Scientist: What is the target, and where does the binder sit on it?

Colleague: It is a Bacillus cereus group protein annotated as a homocysteine methyltransferase, possibly just one domain of it. The site consists mostly of strands and nearby loops, offering backbone hydrogen bonds beside aromatic and aliphatic side chains. All structures and binding effects here are computed, not measured.

Scientist: The target sequence is: MANQAVQNKVIENVKGKNSKVHFILNNGFRIEGKILDYDDFCILVSSKAPFKEKQTGDKQVFQKQLIYKHNISTIELPNTFKY

The starting design, a 63-residue minibinder, is: MRSAFELLLASLPEEQREEFERIFSELESSGAFKSADPDEPIYAGNFAFAVTPDGGLIISVRE

In silico complex, binder last:
Amino acid sequence: MANQAVQNKVIENVKGKNSKVHFILNNGFRIEGKILDYDDFCILVSSKAPFKEKQTGDKQVFQKQLIYKHNISTIELPNTFKY
Amino acid sequence: MRSAFELLLASLPEEQREEFERIFSELESSGAFKSADPDEPIYAGNFAFAVTPDGGLIISVRE
Repeated sequence: MANQAVQNKVIENVKGKNSKVHFILNNGFRIEGKILDYDDFCILVSSKAPFKEKQTGDKQVFQKQLIYKHNISTIELPNTFKY
Repeated sequence: MRSAFELLLASLPEEQREEFERIFSELESSGAFKSADPDEPIYAGNFAFAVTPDGGLIISVRE
């Protein structure tokens, strides 16, 4: 199955469009942000606020987060995203 | 140092790279990552480390 090739195409398009997306990790973590860069194994993400389950941000803090591609279950795209 | 962190390290000023390497080495050698709660990131310096149950690592940089 070519799941990795499809994932790479999505990652490249998200980065090129500078889209804000949600990453759902295999362990249930949700990371929201824009893709700054990626390589064969990792994605570097810029997020504006840490994920919090019940509280919305009192302050926005810019962060960089490094996540591994194999830990990503789902990339949720905005409904404005076009191919 | 480690190719696994190359993207992150390349994005950091040199002082923060040195800080990261020192902190990561201390946390690794103390066994902090093995006992970590996935819902409780380890905060050290300008970094937060969230260890996933499957052995993954999420590294956040605050500024």

How do they meet?

Colleague: The binder's third strand pairs with a target strand, its I59 and V61 making backbone hydrogen bonds to target L66 and K64. Binder I58 rests against target L25, F29 and I67, and binder S60 hydrogen-bonds to target Q65. The binder's first helix adds L7 and S11, and its loop residue P53 meets target N27. Each design makes swaps in the template, meaning the best binder so far, and they carry forward only if predicted binding improves.

Scientist: Is the design with L7V, P53R and E63Q predicted to strengthen or weaken binding?

Colleague: To weaken it. In the template, L7 lies against target D37, Y38, D39, C42 and L66, P53 meets target N27, and E63, ending the third strand, grazes target V61 and F62. The variant cannot be placed reliably. Valine may be too short for leucine's patch, but no single swap can be blamed.

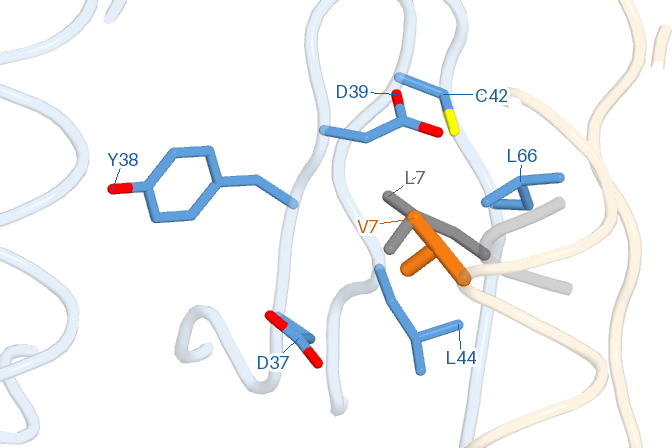
Binder swap L7V, with the old side chain gray, the new one orange, and target D37, Y38, D39, C42, L44 and L66 blue. Throughout, dashed lines are the polar contacts of just the one model drawn; a bond that most other predictions lack is treated as absent in the text.

Scientist: Suppose L7Y goes in alone. What happens to binding?

Colleague: It probably weakens. Leucine's contacts around target C42 and L66 give way to an uncertain binding arrangement. Tyrosine's broad ring and hydroxyl may fit poorly where a compact aliphatic side chain sits.

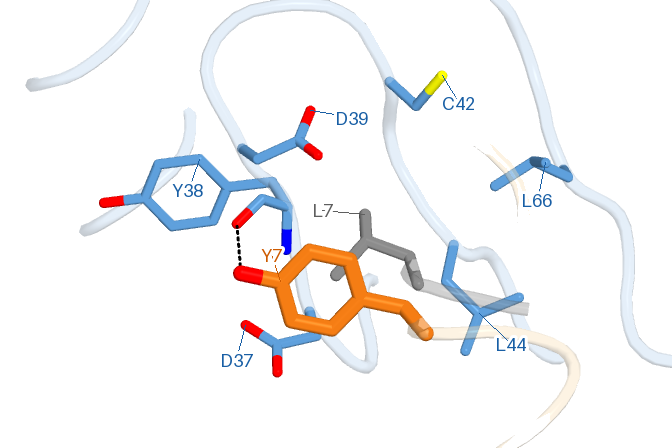
L7Y beside target D37, Y38, D39, C42, L44 and L66.

Scientist: Does F5R improve binding?

Colleague: No, predicted binding gets worse. F5, in a binder loop, only brushes target L66, and no dependable complex emerges with arginine. So light a contact does little to explain the loss.

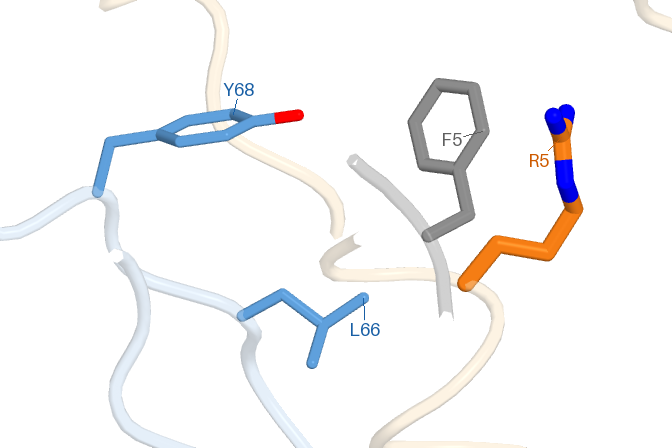
F5R with target L66 and Y68.

Scientist: Would P38W, I58Y and R62V compromise the binder's hold?

Colleague: Yes, likely so. The binder's loop residue P38 skims target F29, and its third-strand R62 skims target V61, F62 and Q63. I58 is more engaged, nestling against target L25, F29 and I67. Tyrosine might crowd that hydrophobic cluster, though the swaps come together and the new position of the binder is unclear.

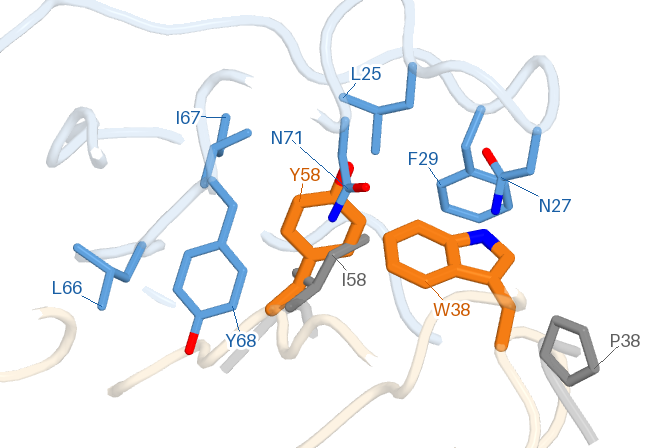
I58Y and P38W with target residues including L25, N27, F29 and I67.

Scientist: Are Y43F, A50I and E63Q predicted to strengthen or weaken binding?

Colleague: To strengthen it greatly, and this design becomes the template. On the binder's first strand, Y43 has no consistent contact, whereas F43, lacking the hydroxyl, meets target F51 and F62. On the second, A50 hardly reaches target F29, while the larger I50 presses against both F29 and F51. Binder Q63 extends the strand pairing with a backbone bond to target V61 and rests against the target's own Q63.

Elsewhere, binder D39 gains a hydrogen bond to target N27 and packing against N27 and F29, while binder S11 loses its packing against target K64. Better coverage of the aromatic rings and longer pairing are plausible reasons, but each swap's share is unknown.

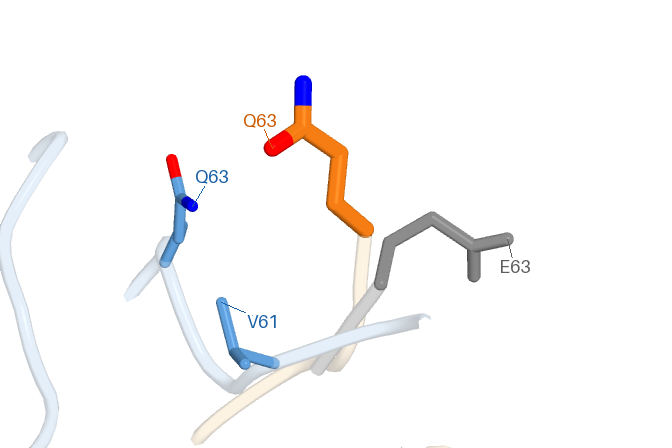
E63Q with target V61 and Q63, the old binder laid onto the new pose.

Scientist: Suppose A4I, L12I and R62S are introduced. What happens?

Colleague: Binding probably weakens sharply. The template's loop residues A4 and L12 are peripheral, A4 near target C42, L66 and Y68, and L12 near target K64. Its R62 now lies along target V61 and F62. Serine would offer much less packing surface, but the variant has no trustworthy placement to show which swap matters.

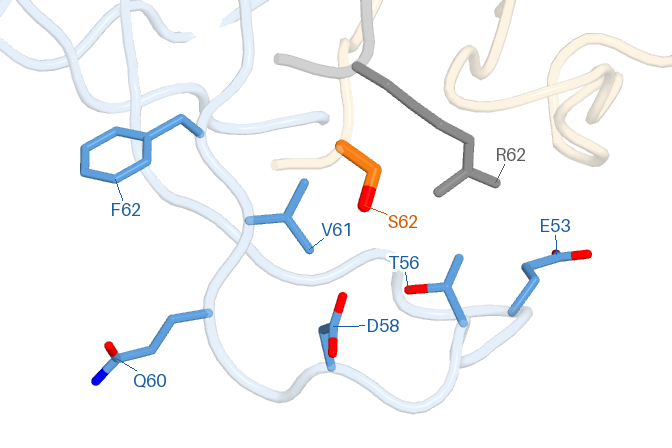
R62S with target residues including E53, Q60, V61 and F62.

Scientist: Do D39P, D54Q and L57I improve binding?

Colleague: No, they make predicted binding much worse. In the template's loops, D39 hydrogen-bonds to target N27 and D54 to target N26 and N71, while third-strand L57 just brushes target L66, Y68 and N71. The new contacts are unresolved. Proline has no polar side chain and glutamine has a different reach, so disrupted bonds to the asparagines are a reasonable guess.

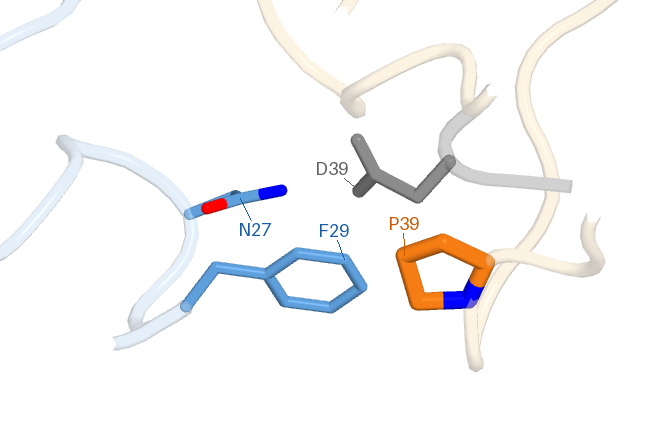
D39P with target N27 and F29.

Scientist: Would A48R compromise the hold?

Colleague: Yes, probably severely. A48, on the binder's second strand, tucks against target F51 and F62. Arginine keeps only F62, and binder D39 loses target N27 and F29, although binder S11 and P53 regain packing. A long, charged side chain seems ill suited to this spot between aromatic rings.

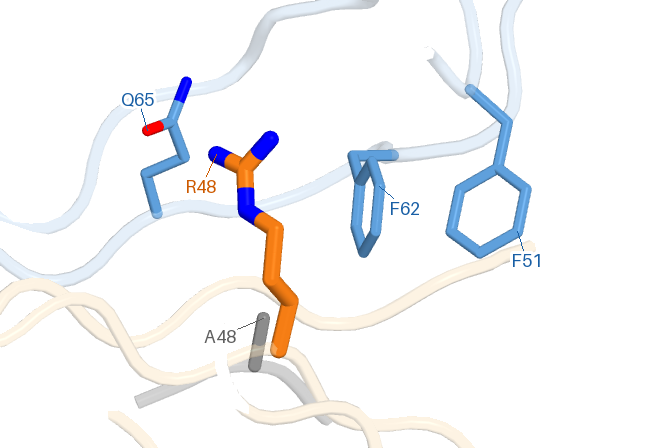
A48R with target F51, F62 and Q65.

Scientist: Is the design with L7I, P41L and D54N predicted to bind more strongly or more weakly?

Colleague: Far more weakly. Binder I7 keeps leucine's partners and adds target D39, and loop residue L41 meets target F51 as proline does. Binder N54, however, loses aspartate's hydrogen bonds to target N26 and N71. Binder T52 picks up a bond to N71, while binder A48 and S60 slip off target F51. A charged carboxylate may suit those amides better, though D54N is not isolated here.

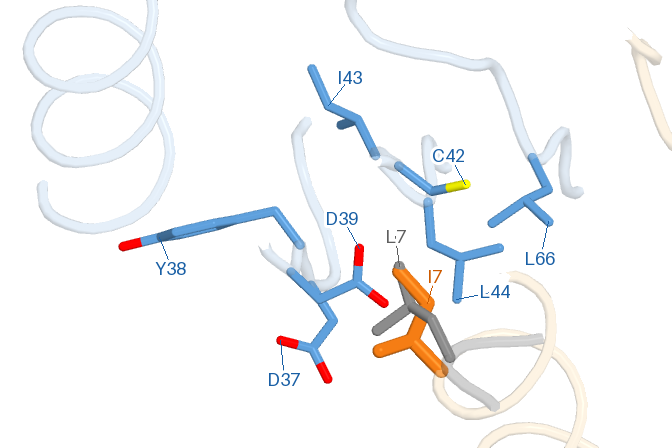
L7I with target D37, Y38, D39, C42, I43, L44 and L66.

Scientist: Suppose the swaps are A4I, L7A and I50A. What follows?

Colleague: Probably a large loss of binding. Binder A4 contributes little contact, but L7 covers the patch around target C42, L44 and L66, and I50 bridges target F29 and F51. The variant finds no convincing pose, perhaps because the alanines strip hydrophobic bulk from both areas.

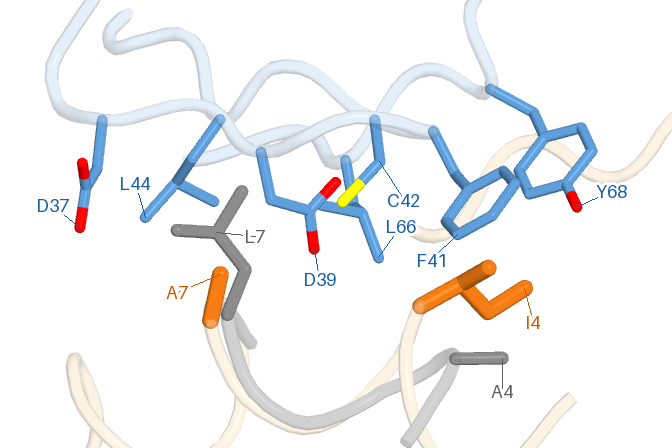
L7A and A4I with target residues including C42, L44, L66 and Y68.

Scientist: Does L7A by itself improve binding?

Colleague: No, the prediction is much worse. Leucine reaches from the binder's helix to target D37, Y38, C42, I43, L44 and L66, and with alanine the docking becomes uncertain. Given the tyrosine result too, this patch appears to want a medium-sized aliphatic side chain.

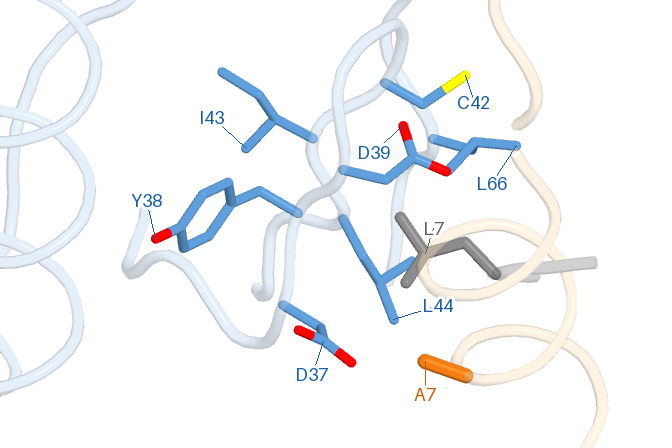
L7A with target D37, Y38, D39, C42, I43, L44 and L66.

Scientist: Would L57K loosen the binder's hold?

Colleague: Yes, likely by a lot. Both side chains sit lightly against target L66 and Y68, so direct contacts explain little. Farther away, binder D39 loses target N27 and F29, while binder F43 and R62 gain contacts around target Q60. The lysine may shift how the binder sits.

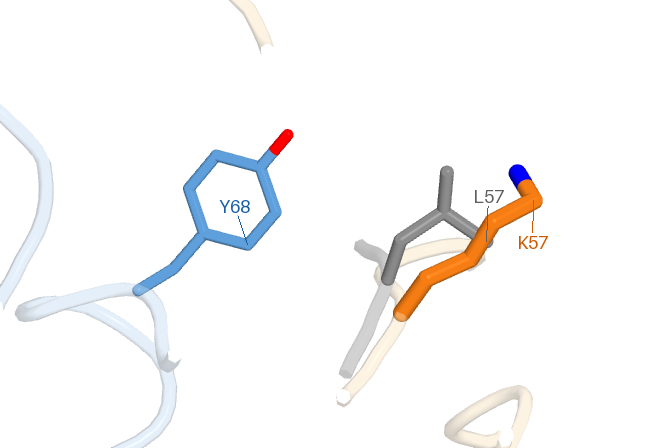
L57K beside target Y68.

Scientist: Is G55Q predicted to strengthen or weaken binding?

Colleague: To weaken it greatly. G55, at the start of the binder's third strand, grazes target H70, and glutamine finds no lasting partner. Binder E40 gains a salt bridge to target K54, but binder D39 loses target N27 and binder L8 loses target L66. Glycine may permit a backbone shape that glutamine resists, though the contacts cannot establish that.

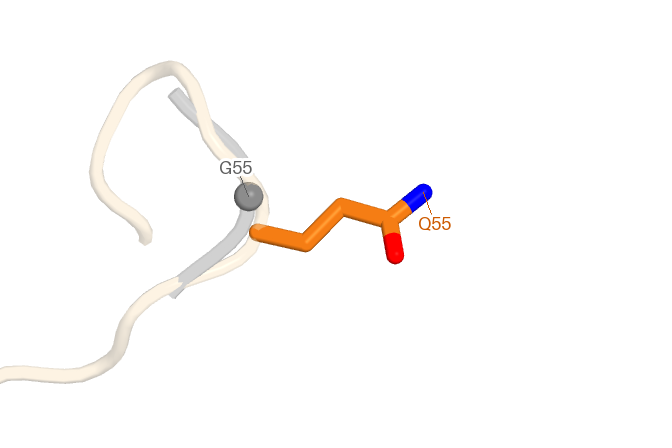
G55Q, with no target residue close enough to be drawn.

Scientist: Suppose I50W, V61L and R62E go in together. What happens?

Colleague: Binding probably falls steeply. In the template, I50 fits against target F29 and F51, V61 makes backbone bonds to target Q63 and K64, and R62 leans on target V61 and F62. The variant's placement is unreliable. Tryptophan could crowd the rings, and glutamate could be repelled by nearby target E53, but the effects cannot be separated.

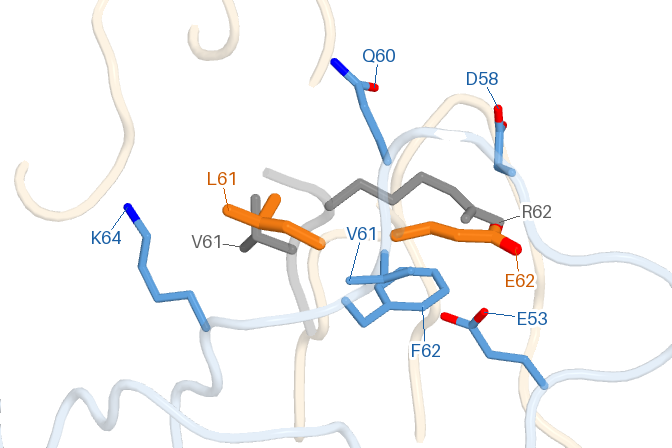
R62E and V61L with target residues including E53, V61, F62 and K64, the variant laid onto the earlier design's pose.

Scientist: Does P53R alone improve binding?

Colleague: Yes, it is predicted to, and this design becomes the template. The loop proline by now only grazes target N27, whereas arginine settles against it, as does neighboring binder T52. A longer side chain or a freer backbone may let the loop fit more closely. P53R also appears in the first design, on a different template, so a losing combination need not condemn every swap in it.

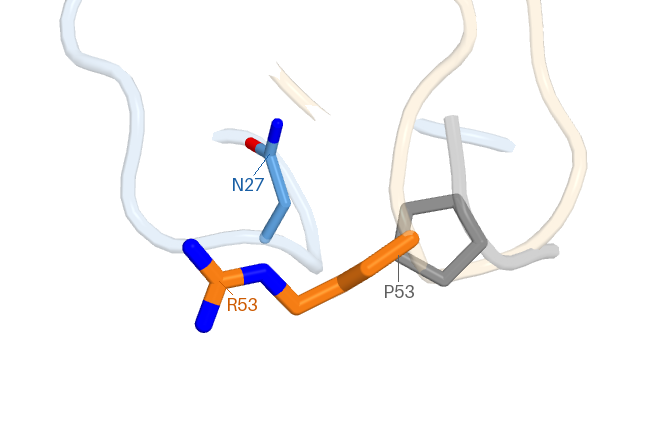
P53R beside target N27.

Scientist: Would S60V compromise the hold?

Colleague: Yes, a large loss is expected. S60, on the binder's third strand, sits against target F51 and F62 and hydrogen-bonds to target Q65. Valine touches target F51, Q63 and Q65 but lacks the bond. Binder F43 and A48 also lose target F62, and binder V61 loses its backbone bond to target Q63. A small polar side chain seems to fit best, despite the hydrophobic neighbors.

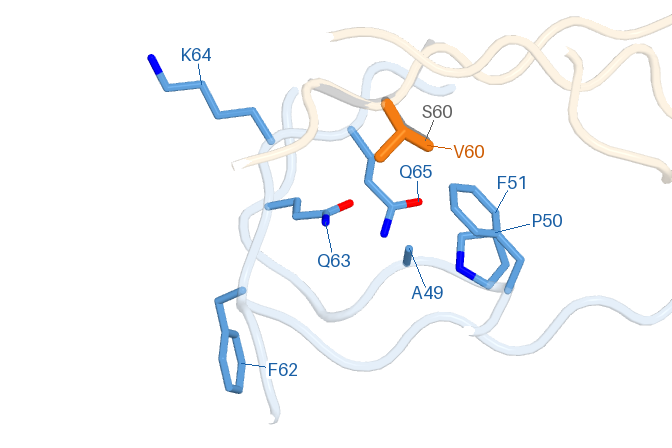
S60V with target residues including F51, F62, Q63 and Q65.

Scientist: Is A48W predicted to strengthen or weaken binding?

Colleague: To weaken it substantially. Tryptophan meets target F51 and F62 just as alanine does, but in the binder's helix, L7 loses target I43 and L44 while gaining target D39, and L8 loses target L66. As with arginine here, extra bulk may nudge the binder out of position.

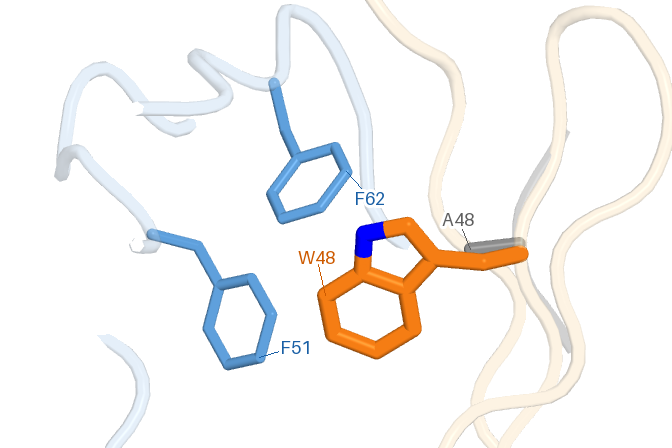
A48W with target F51 and F62.

Scientist: Suppose R62P is introduced. What becomes of binding?

Colleague: It probably weakens a great deal. In this template, R62 forms a salt bridge with target E53, hydrogen-bonds to the backbone of target Q60, and lies along target V61 and F62. Proline makes only glancing contacts, and binder Q63 loses its backbone bond to target V61. Besides removing the charge, proline likely distorts the strand.

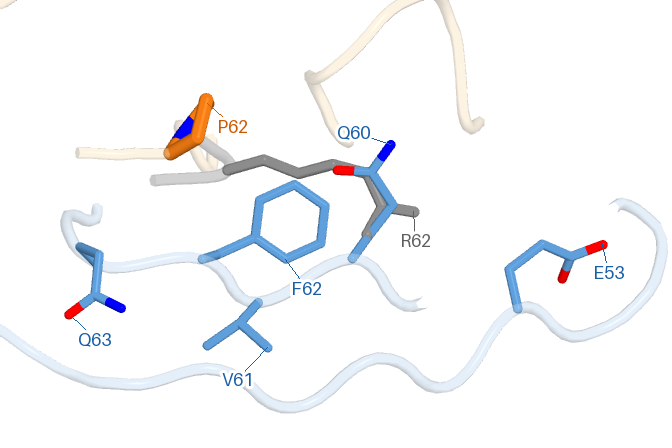
R62P with target E53, Q60, V61, F62 and Q63.

Scientist: Do D39G, L57K and I59V improve binding?

Colleague: No, predicted binding is far worse. The template's D39 engages target N27 and F29, its L57 lies lightly near target Y68, and its I59 both pairs with and rests against target L66. No clear bound arrangement emerges for the variant. Glycine and valine remove contact surface, but L57K is already unfavorable alone on the previous template, so their part is uncertain.

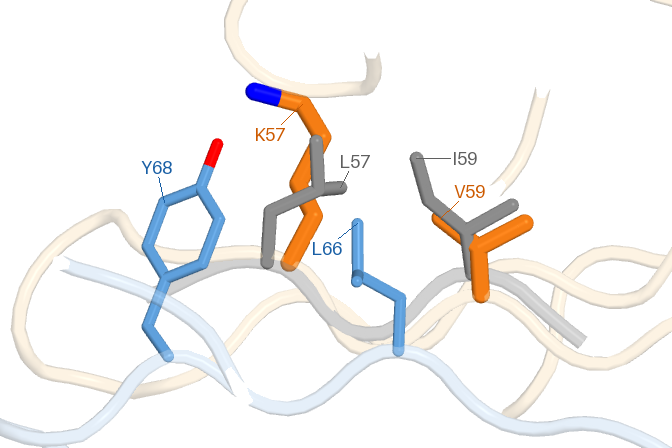
I59V and L57K with target L66 and Y68.

Scientist: Which design comes out best overall?

Colleague: The one carrying Y43F, A50I, P53R and E63Q. Its interface is modelled with confidence, and it is predicted to bind far better than the start. Its sequence is: MRSAFELLLASLPEEQREEFERIFSELESSGAFKSADPDEPIFAGNFAFIVTRDGGLIISVRQ

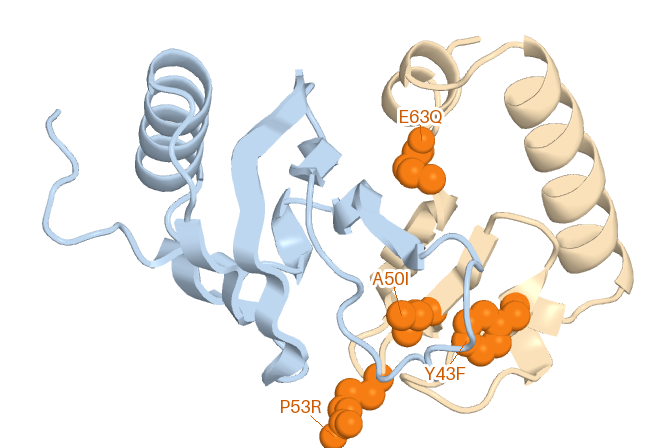
The final complex, with the target pale blue, the binder pale orange, and side chains that differ from the start as orange spheres.

Scientist: So what does this target want from a binder?

Colleague: The predictions favor a binder strand whose positions 59, 61 and 63 pair with the target backbone between V61 and L66. Around it, they favor fitted hydrophobic side chains: binder L7 on the patch around target C42 and L66, binder I58 against target L25, F29 and I67, and binder F43 and I50 over the rings of target F29, F51 and F62. Small residues, A48 and the hydrogen-bonding S60, suit the binder positions close against F51 and F62.

Among polar contacts, they favor binder D39 and R53 at target N27, binder D54 at target N26 and N71, and binder R62 near target E53. Support for binder positions 39, 43, 50, 54 and 58 comes only from contacts and combined swaps, so it is less certain. The predictions disfavor alanine or tyrosine at binder position 7, bulk at 48, valine at 60, proline at 62, glutamine in place of G55, and positive side chains at 5 or 57, even though those last positions make little direct contact.